# A Minibinder for a Diatom BTB Domain: Reading the Interface One Change at a Time

The target is a potassium channel tetramerisation-type BTB domain-containing protein from *Skeletonema marinoi*; the chain used here may be one domain of it. BTB domains commonly mediate protein-protein contacts. The binder is an 88-residue minibinder made of three helices.

Target sequence: MTEPTESITNAVTHLHNLLQTKEKELKEREADFSRRVKLFETTNPAMGSDNDILQLNVGGRTNIAVLRNLLTQFEGSMLAAKFSGRWDDSMEKDRDGNIFVDQDPENFMLLVNYLRMRMNNQLKRVPNAHRPKPTYKLCTMLEYYNLLPGVYP

Starting binder sequence: SLMIKTLKELAKALKKKMKEEMDEDDEEDMEDFEKDMKELEKKLDKLEKEGDVSEEKIMEAVKKFARIRMAAKFLIRAKRKAKEKENN

The site on the target has two parts. One is a helical face, with the target's Ala11, Val12, Leu15 and Leu19 as its greasy strip and Lys22, Glu23 and Arg29 as its charged end. The other is a patch around the target's Pro134, Thr135, Tyr136, Cys139, Leu148 and Tyr152. Binder helix 1 lies along the first part, helix 2 meets Tyr136, and helix 3 spans both.

The structures and binding changes described here are what a computational model predicts, not what anyone has observed. Each candidate is compared with the best design so far, and replaces it only if predicted to bind better.

## 1. Ile68Asp

Briefly: Ile68Asp, in binder helix 3, and binding? Impairs it, by a large margin in the prediction, so the starting design stays the best so far. Ile68 rests against the target's Tyr136, a greasy side chain on an aromatic ring. With Asp68 the model finds no dependable placement for the binder. A likely reason is that a charged acid is a poor substitute for a hydrophobic side chain against that ring.

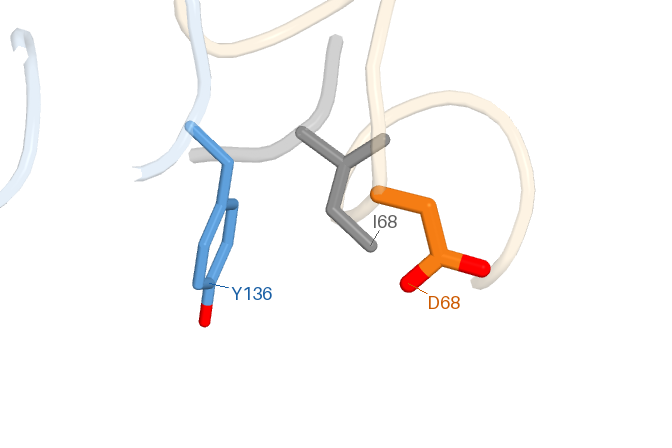
Close-up of Ile68Asp beside the target's Tyr136, with the old side chain in gray, the new one in orange and the target in blue. Each close-up shows one of several predicted models, with close polar atoms joined by dashes; the description keeps to bonds found in a majority of the models.

## 2. Glu9Lys + Ala72Tyr

How would you summarise the binding consequence of Glu9Lys + Ala72Tyr? Unaltered binding, as predicted; the starting design stays in place. Glu9, in helix 1, only grazes the target's Ile8 and Val12, and Lys9 keeps no lasting contact. Ala72, in helix 3, sits at the margin of the target's Tyr136, and Tyr72 comes no closer. Elsewhere, binder Met3 reaches the target's His14 while binder Leu7 loses Leu19. Both mutations probably sit too far out to matter much.

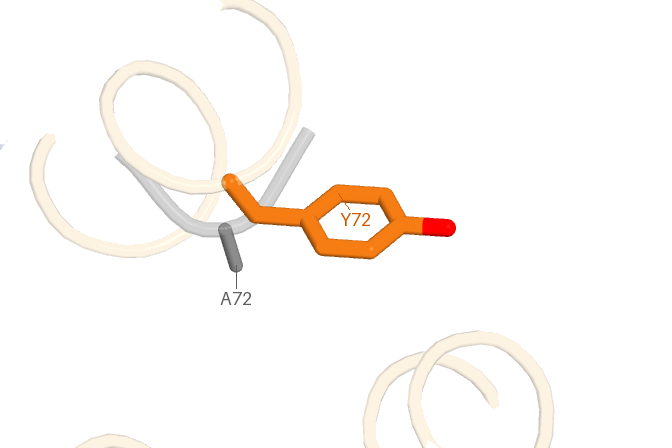
Close-up of Ala72Tyr, with no target residue close enough to be drawn.

## 3. Leu75Ala

Is Leu75Ala, in helix 3, bad news for binding? Yes, predicted binding suffers plainly, and the starting design remains the best so far. Leu75 covers the target's Pro134, Thr135 and Tyr136; Ala75 keeps only Tyr136. Binder Arg77 gains a hydrogen bond to the backbone of the target's Tyr152, but that does not make up the difference. The smaller side chain probably gives up too much hydrophobic contact.

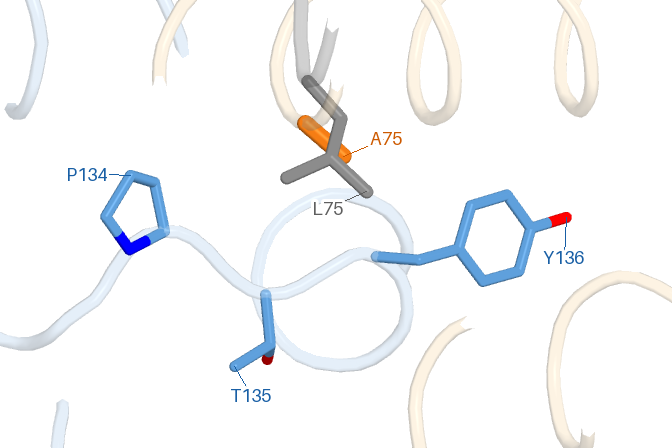
Close-up of Leu75Ala beside the target's Pro134, Thr135 and Tyr136.

## 4. Glu9His + Ile68Pro

Could Glu9His + Ile68Pro turn this binder into a better or a worse binder? A much worse one, the model predicts, so nothing is carried forward. Glu9 has only marginal contact with the target's Ile8 and Val12, whereas Ile68 sits against the target's Tyr136. The candidate has no reliable modelled position. Proline tends to disrupt helices, and position 68 is within one, so Pro68 is a plausible culprit, though the pair does not isolate it.

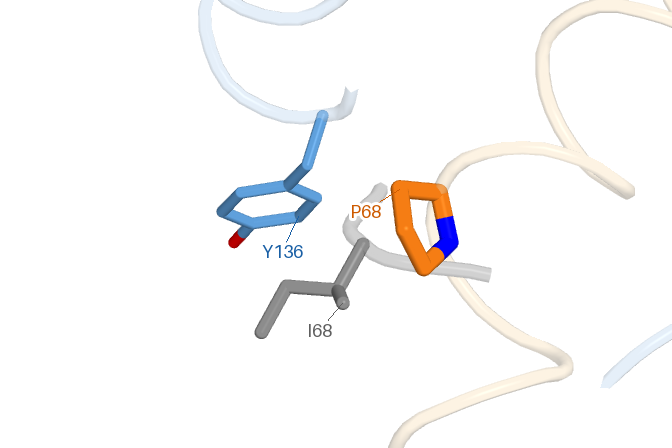
Close-up of Ile68Pro beside the target's Tyr136.

## 5. Asp29Glu

Compare Asp29Glu, in helix 2, with the best design so far: which is predicted to bind the target more tightly? The best design so far does, by a wide margin, and it stays. Asp29 touches the target's Thr135 and Tyr136, and its side chain hydrogen-bonds to the backbone of Tyr136. Glu29 leaves the model without a trustworthy arrangement. The charge is unchanged, so the extra length of glutamate is the likelier problem.

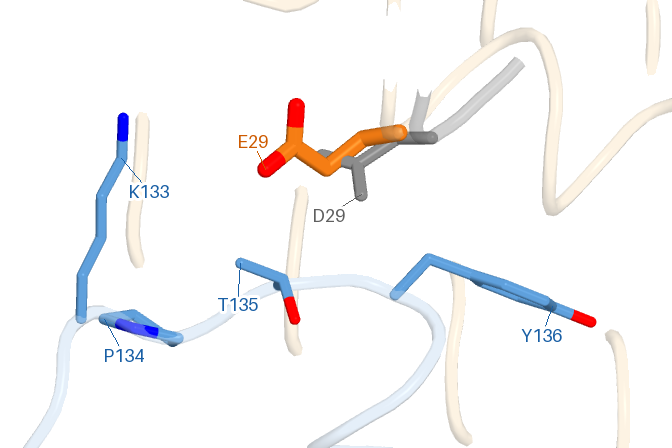
Close-up of Asp29Glu beside the target's Lys133, Pro134, Thr135 and Tyr136.

## 6. Ala66Val + Leu75Ala

Briefly: Ala66Val + Leu75Ala, both in helix 3, and binding? Impairs it plainly, by prediction, and the starting design holds its place. Ala66 lies against the target's Glu23, and Leu75 against Pro134, Thr135 and Tyr136. The new contacts cannot be read, because the modelled pose is unreliable. Leu75Ala is also predicted to weaken binding on its own, which may account for much of this result; what Val66 contributes remains unknown.

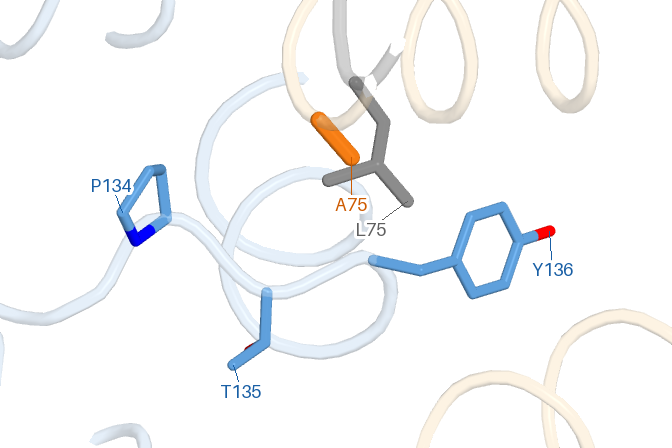
Close-up of Leu75Ala, from the pair with Ala66Val, beside the target's Pro134, Thr135 and Tyr136.

## 7. Phe74Val

How would you summarise the binding consequence of Phe74Val, in helix 3? Strongly enhanced binding, in the model's estimate, and this candidate becomes the best design so far. Phe74 sits among the target's Cys139, Leu148 and Tyr152, and Val74 still meets all three. Binder Arg77 now also hydrogen-bonds to the backbone of the target's Tyr152 and Pro153. The smaller hydrophobic side chain probably suits this spot better, keeping its contacts with less bulk.

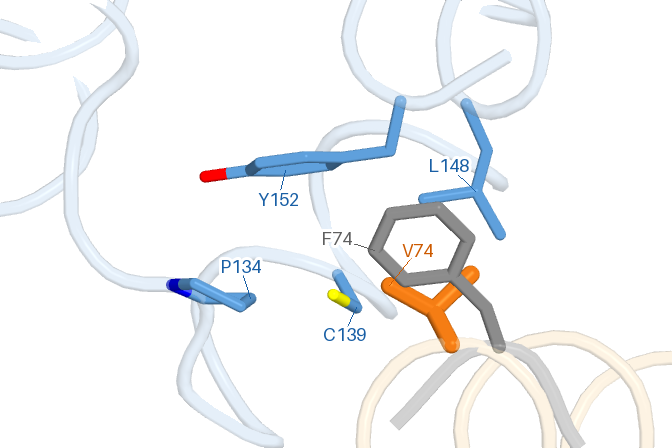
Close-up of Phe74Val beside the target's Pro134, Cys139, Leu148 and Tyr152.

## 8. Leu7Thr + Ala71Ile

Is Leu7Thr + Ala71Ile bad news for binding? No, good news: predicted binding rises plainly, and both mutations are carried forward. In helix 1, Leu7 loses its contact with the target's Leu19, and Thr7 merely brushes Leu15. In helix 3, Ala71 touches the target's Tyr136 and Cys139, and Ile71 adds Thr140. Two salt bridges also appear, from binder Glu28 to the target's Lys137 and from binder Lys73 to its Glu23. The larger hydrophobic side chain at 71 may be what helps, but the pair leaves this unproven.

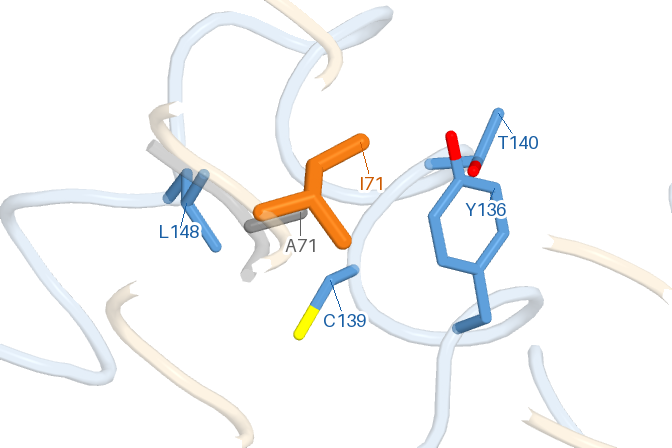
Close-up of Ala71Ile beside the target's Tyr136, Cys139, Thr140 and Leu148.

## 9. Glu28Asp + Ala66Phe

Does Glu28Asp + Ala66Phe make a better or a worse binder? Neither; it is predicted to stay comparable, so the best design so far is kept. In helix 2, Asp28 loses the salt bridge that Glu28 makes with the target's Lys137. In helix 3, Ala66 has only light contact, while Phe66 reaches the target's Val12, Leu15, His16 and Leu19. The binder shifts to a new pose, in which Leu10 gains the target's Ala11 and Val12 but Leu2 loses Ala11 and Phe65 loses Leu19. Gains and losses may simply offset each other.

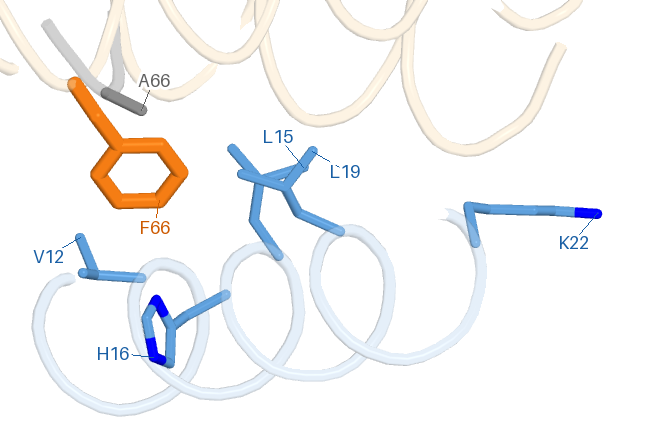
Close-up of Ala66Phe beside the target's Val12, Leu15, His16, Leu19 and Lys22.

## 10. Thr6Ile + Phe33Met

Compare Thr6Ile + Phe33Met with the best design so far: which is expected to bind more tightly? Neither; they look equivalent, and the best design so far stays. Ile6, in helix 1, touches the target's Ala11, Val12 and Leu15, just as Thr6 does. Met33, in helix 2, remains against the target's Tyr136, as Phe33 does. The unchanged contacts fit an unchanged prediction.

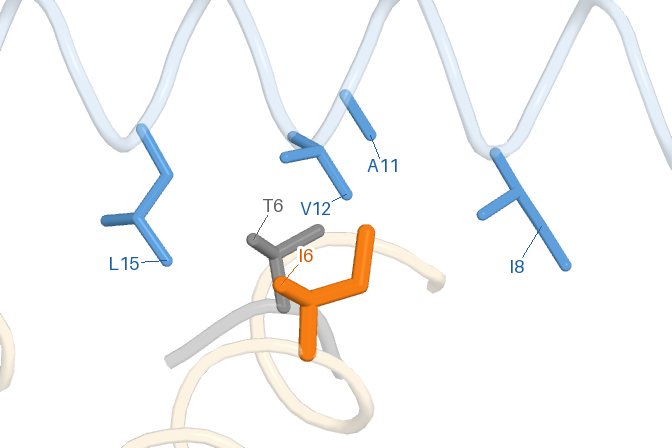
Close-up of Thr6Ile beside the target's Ile8, Ala11, Val12 and Leu15.

## 11. Ile71Glu

Briefly: Ile71Glu, in helix 3, and binding? Impairs it severely, the model predicts, and Ile71 is retained. Ile71 lies against the target's Tyr136, Cys139 and Thr140. With Glu71 there is no credible modelled pose to inspect. Placing a charge where a hydrophobic side chain meets the target is the probable fault.

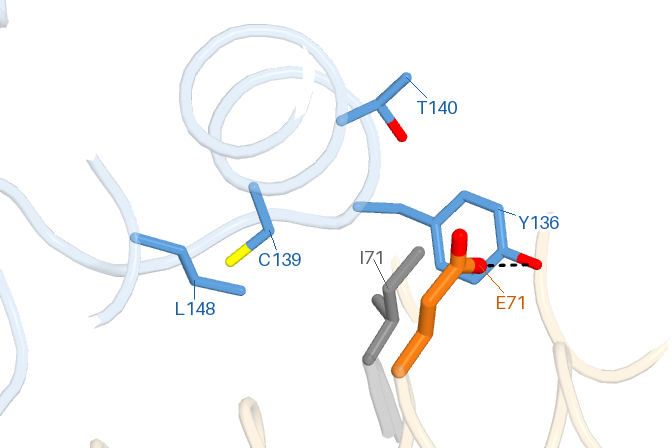
Close-up of Ile71Glu beside the target's Tyr136, Cys139, Thr140 and Leu148.

## 12. Met59Leu + Ile68Lys

How would you summarise the binding consequence of Met59Leu + Ile68Lys, both in helix 3? Greatly reduced binding, by prediction; neither mutation is carried forward. Met59 touches the target's Leu18, and Ile68 now has only slight contact with the target's Tyr136. The model cannot place the new candidate with any assurance. Met59Leu swaps one hydrophobic side chain for another, so the charge of Lys68 is the likelier cause, though the two are not separated.

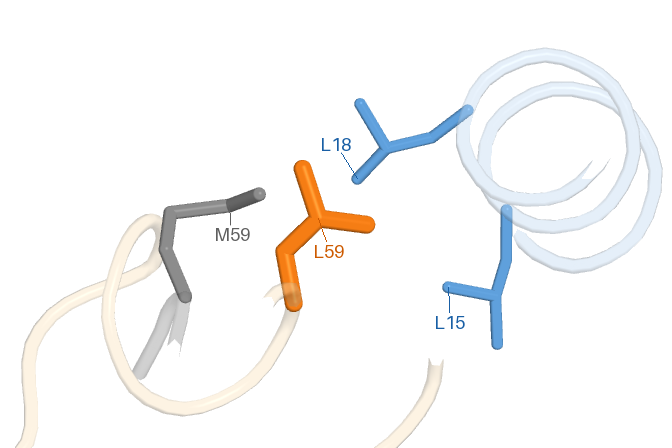
Close-up of Met59Leu, laid onto the earlier design's pose, beside the target's Leu15 and Leu18.

## 13. Glu28Asp

Is Glu28Asp, this time alone, bad news for binding? No, it's neutral news: predicted binding holds level, and the best design so far is unchanged. Glu28 forms a salt bridge with the target's Lys137, and the shorter Asp28 keeps no stable contact. Losing the bridge at no predicted cost suggests that it contributes little.

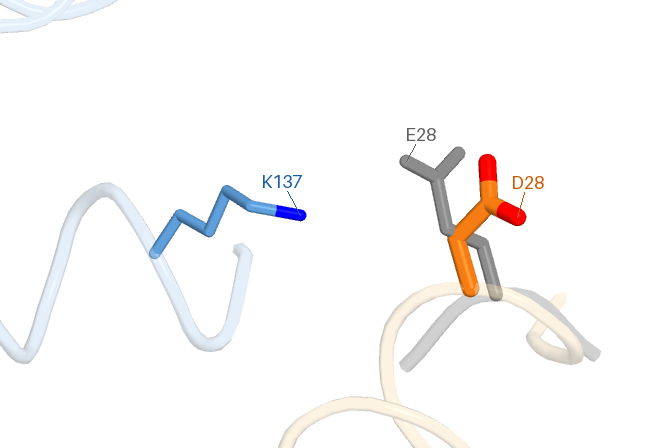
Close-up of Glu28Asp beside the target's Lys137.

## 14. Phe33Leu + Arg67Val

Does Phe33Leu + Arg67Val make a better or a worse binder? Neither; it is predicted to be comparable, and is not carried forward. Leu33 still lies against the target's Tyr136. In helix 3, Arg67 has a salt bridge with the target's Glu143, whereas Val67 only skims Glu143 and Leu26. Binder Val74 also loses the target's Leu148. These losses would suggest some harm, so the contacts do not fully explain the level result.

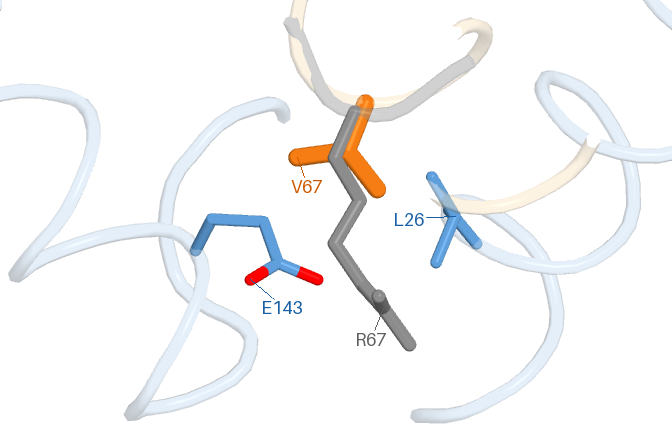
Close-up of Arg67Val beside the target's Leu26 and Glu143.

## 15. Asp36Ile + Ile71Gly

Compare Asp36Ile + Ile71Gly with the best design so far: which is modelled as the tighter binder? The best design so far is, by far, and it stays. Asp36, in helix 2, hydrogen-bonds to the target's Tyr136 and lies against it. Ile71 covers the target's Tyr136, Cys139 and Thr140. No dependable pose emerges for the candidate. Ile36 cannot make a side-chain hydrogen bond and Gly71 has no side chain to bury, so either could be responsible.

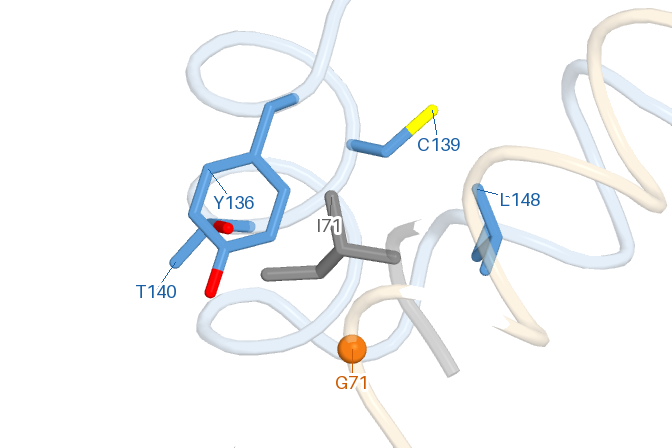
Close-up of Ile71Gly beside the target's Tyr136, Cys139, Thr140 and Leu148.

## 16. Glu28Arg + Met70Asp

Briefly: Glu28Arg + Met70Asp and binding? Improves it plainly, in the prediction, and the candidate becomes the best design so far. Yet Arg28 has no steady contact, and the salt bridge to the target's Lys137 is gone. Met70, in helix 3, touches the target's Glu23, Leu26 and Leu148; Asp70 instead sits near Glu23, a like charge. Salt bridges from binder Asp32 to Lys137 and from binder Arg67 to Glu143 vanish too. The contacts do not explain this gain, and the pair does not show which mutation matters.

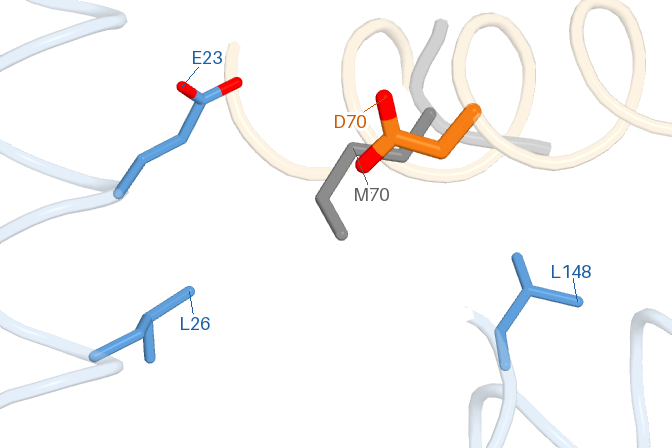
Close-up of Met70Asp beside the target's Glu23, Leu26 and Leu148.

## 17. Thr6Trp + Val74Tyr

How would you summarise the binding consequence of Thr6Trp + Val74Tyr? Plainly reduced binding, by prediction, so Thr6 and Val74 stay. Trp6 keeps the target's Leu15 and adds Ala11 and His14. Tyr74 keeps Leu148 and gains Pro149, but loses Pro134, Cys139 and Tyr152. Binder Arg77 also gives up its hydrogen bond to the backbone of the target's Pro153. The bulk of Tyr74 is a plausible cause, though Trp6 cannot be cleared.

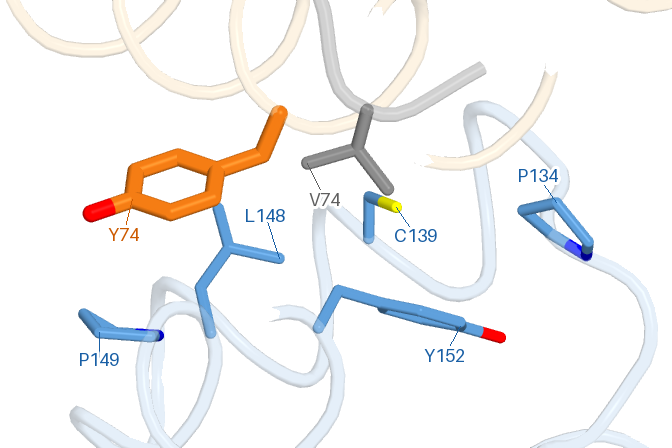
Close-up of Val74Tyr beside the target's Pro134, Cys139, Leu148, Pro149 and Tyr152.

## 18. Ile71Ala + Lys81Leu

Is Ile71Ala + Lys81Leu, both in helix 3, bad news for binding? Yes, predicted binding suffers badly, and the best design so far stands. Ala71 keeps the target's Tyr136 and Cys139 but loses Thr140. Lys81 sits near the target's Arg131, a like charge, and Leu81 has no steady contact. Lost hydrophobic contact at 71 may be to blame, although the drop is large for so small a change in contacts.

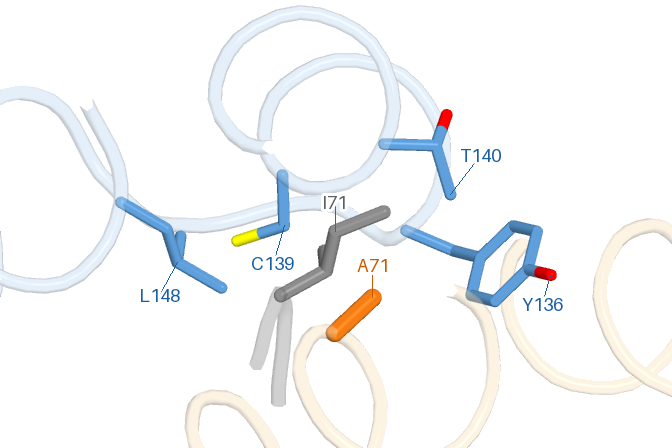
Close-up of Ile71Ala beside the target's Tyr136, Cys139, Thr140 and Leu148.

## The design that results

The overall best is the candidate with Glu28Arg + Met70Asp, built on Phe74Val and Leu7Thr + Ala71Ile. It is predicted to bind far better than the starting design.

Final binder sequence: SLMIKTTKELAKALKKKMKEEMDEDDERDMEDFEKDMKELEKKLDKLEKEGDVSEEKIMEAVKKFARIRDIAKVLIRAKRKAKEKENN

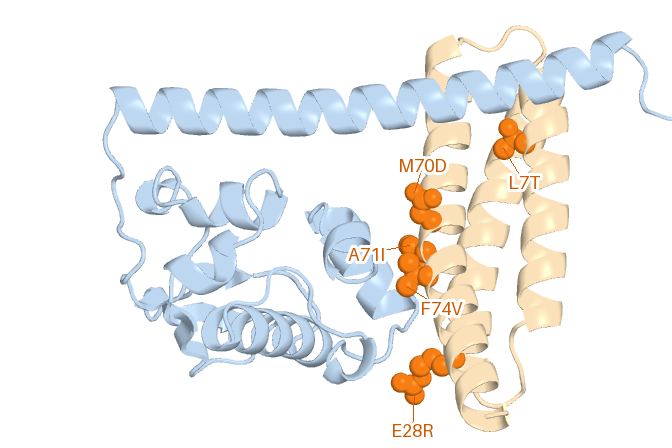
The whole final complex, with the target in pale blue, the binder in pale orange and the side chains that differ from the start as orange spheres.

## What this target wants from a binder

The predictions favor a hydrophobic stripe on helix 3 facing the patch around the target's Tyr136. Position 75 wants leucine, since alanine alone weakens binding. Position 74 favors a compact valine over phenylalanine, and tyrosine fares worse in a pair. Position 71 favors isoleucine: glutamate alone fails, and glycine and alanine fail in pairs. Position 68 also favors isoleucine; aspartate alone fails, as do proline and lysine in pairs.

On helix 2, position 29 wants aspartate specifically, not the longer glutamate. Asp36 looks worth keeping for its hydrogen bond to Tyr136, though it is tested only in a pair. Position 33 seems to need just a hydrophobic side chain, as leucine and methionine are both tolerated in pairs.

Other positions look more forgiving. The salt bridge from position 28 to the target's Lys137 appears dispensable, and threonine or isoleucine seems acceptable at position 6. Asp70 belongs to a favorable pair, but its benefit is unexplained and should not be made a rule. Above all, the predictions advise against charge at 68 or 71, proline at 68, and excess bulk at 74.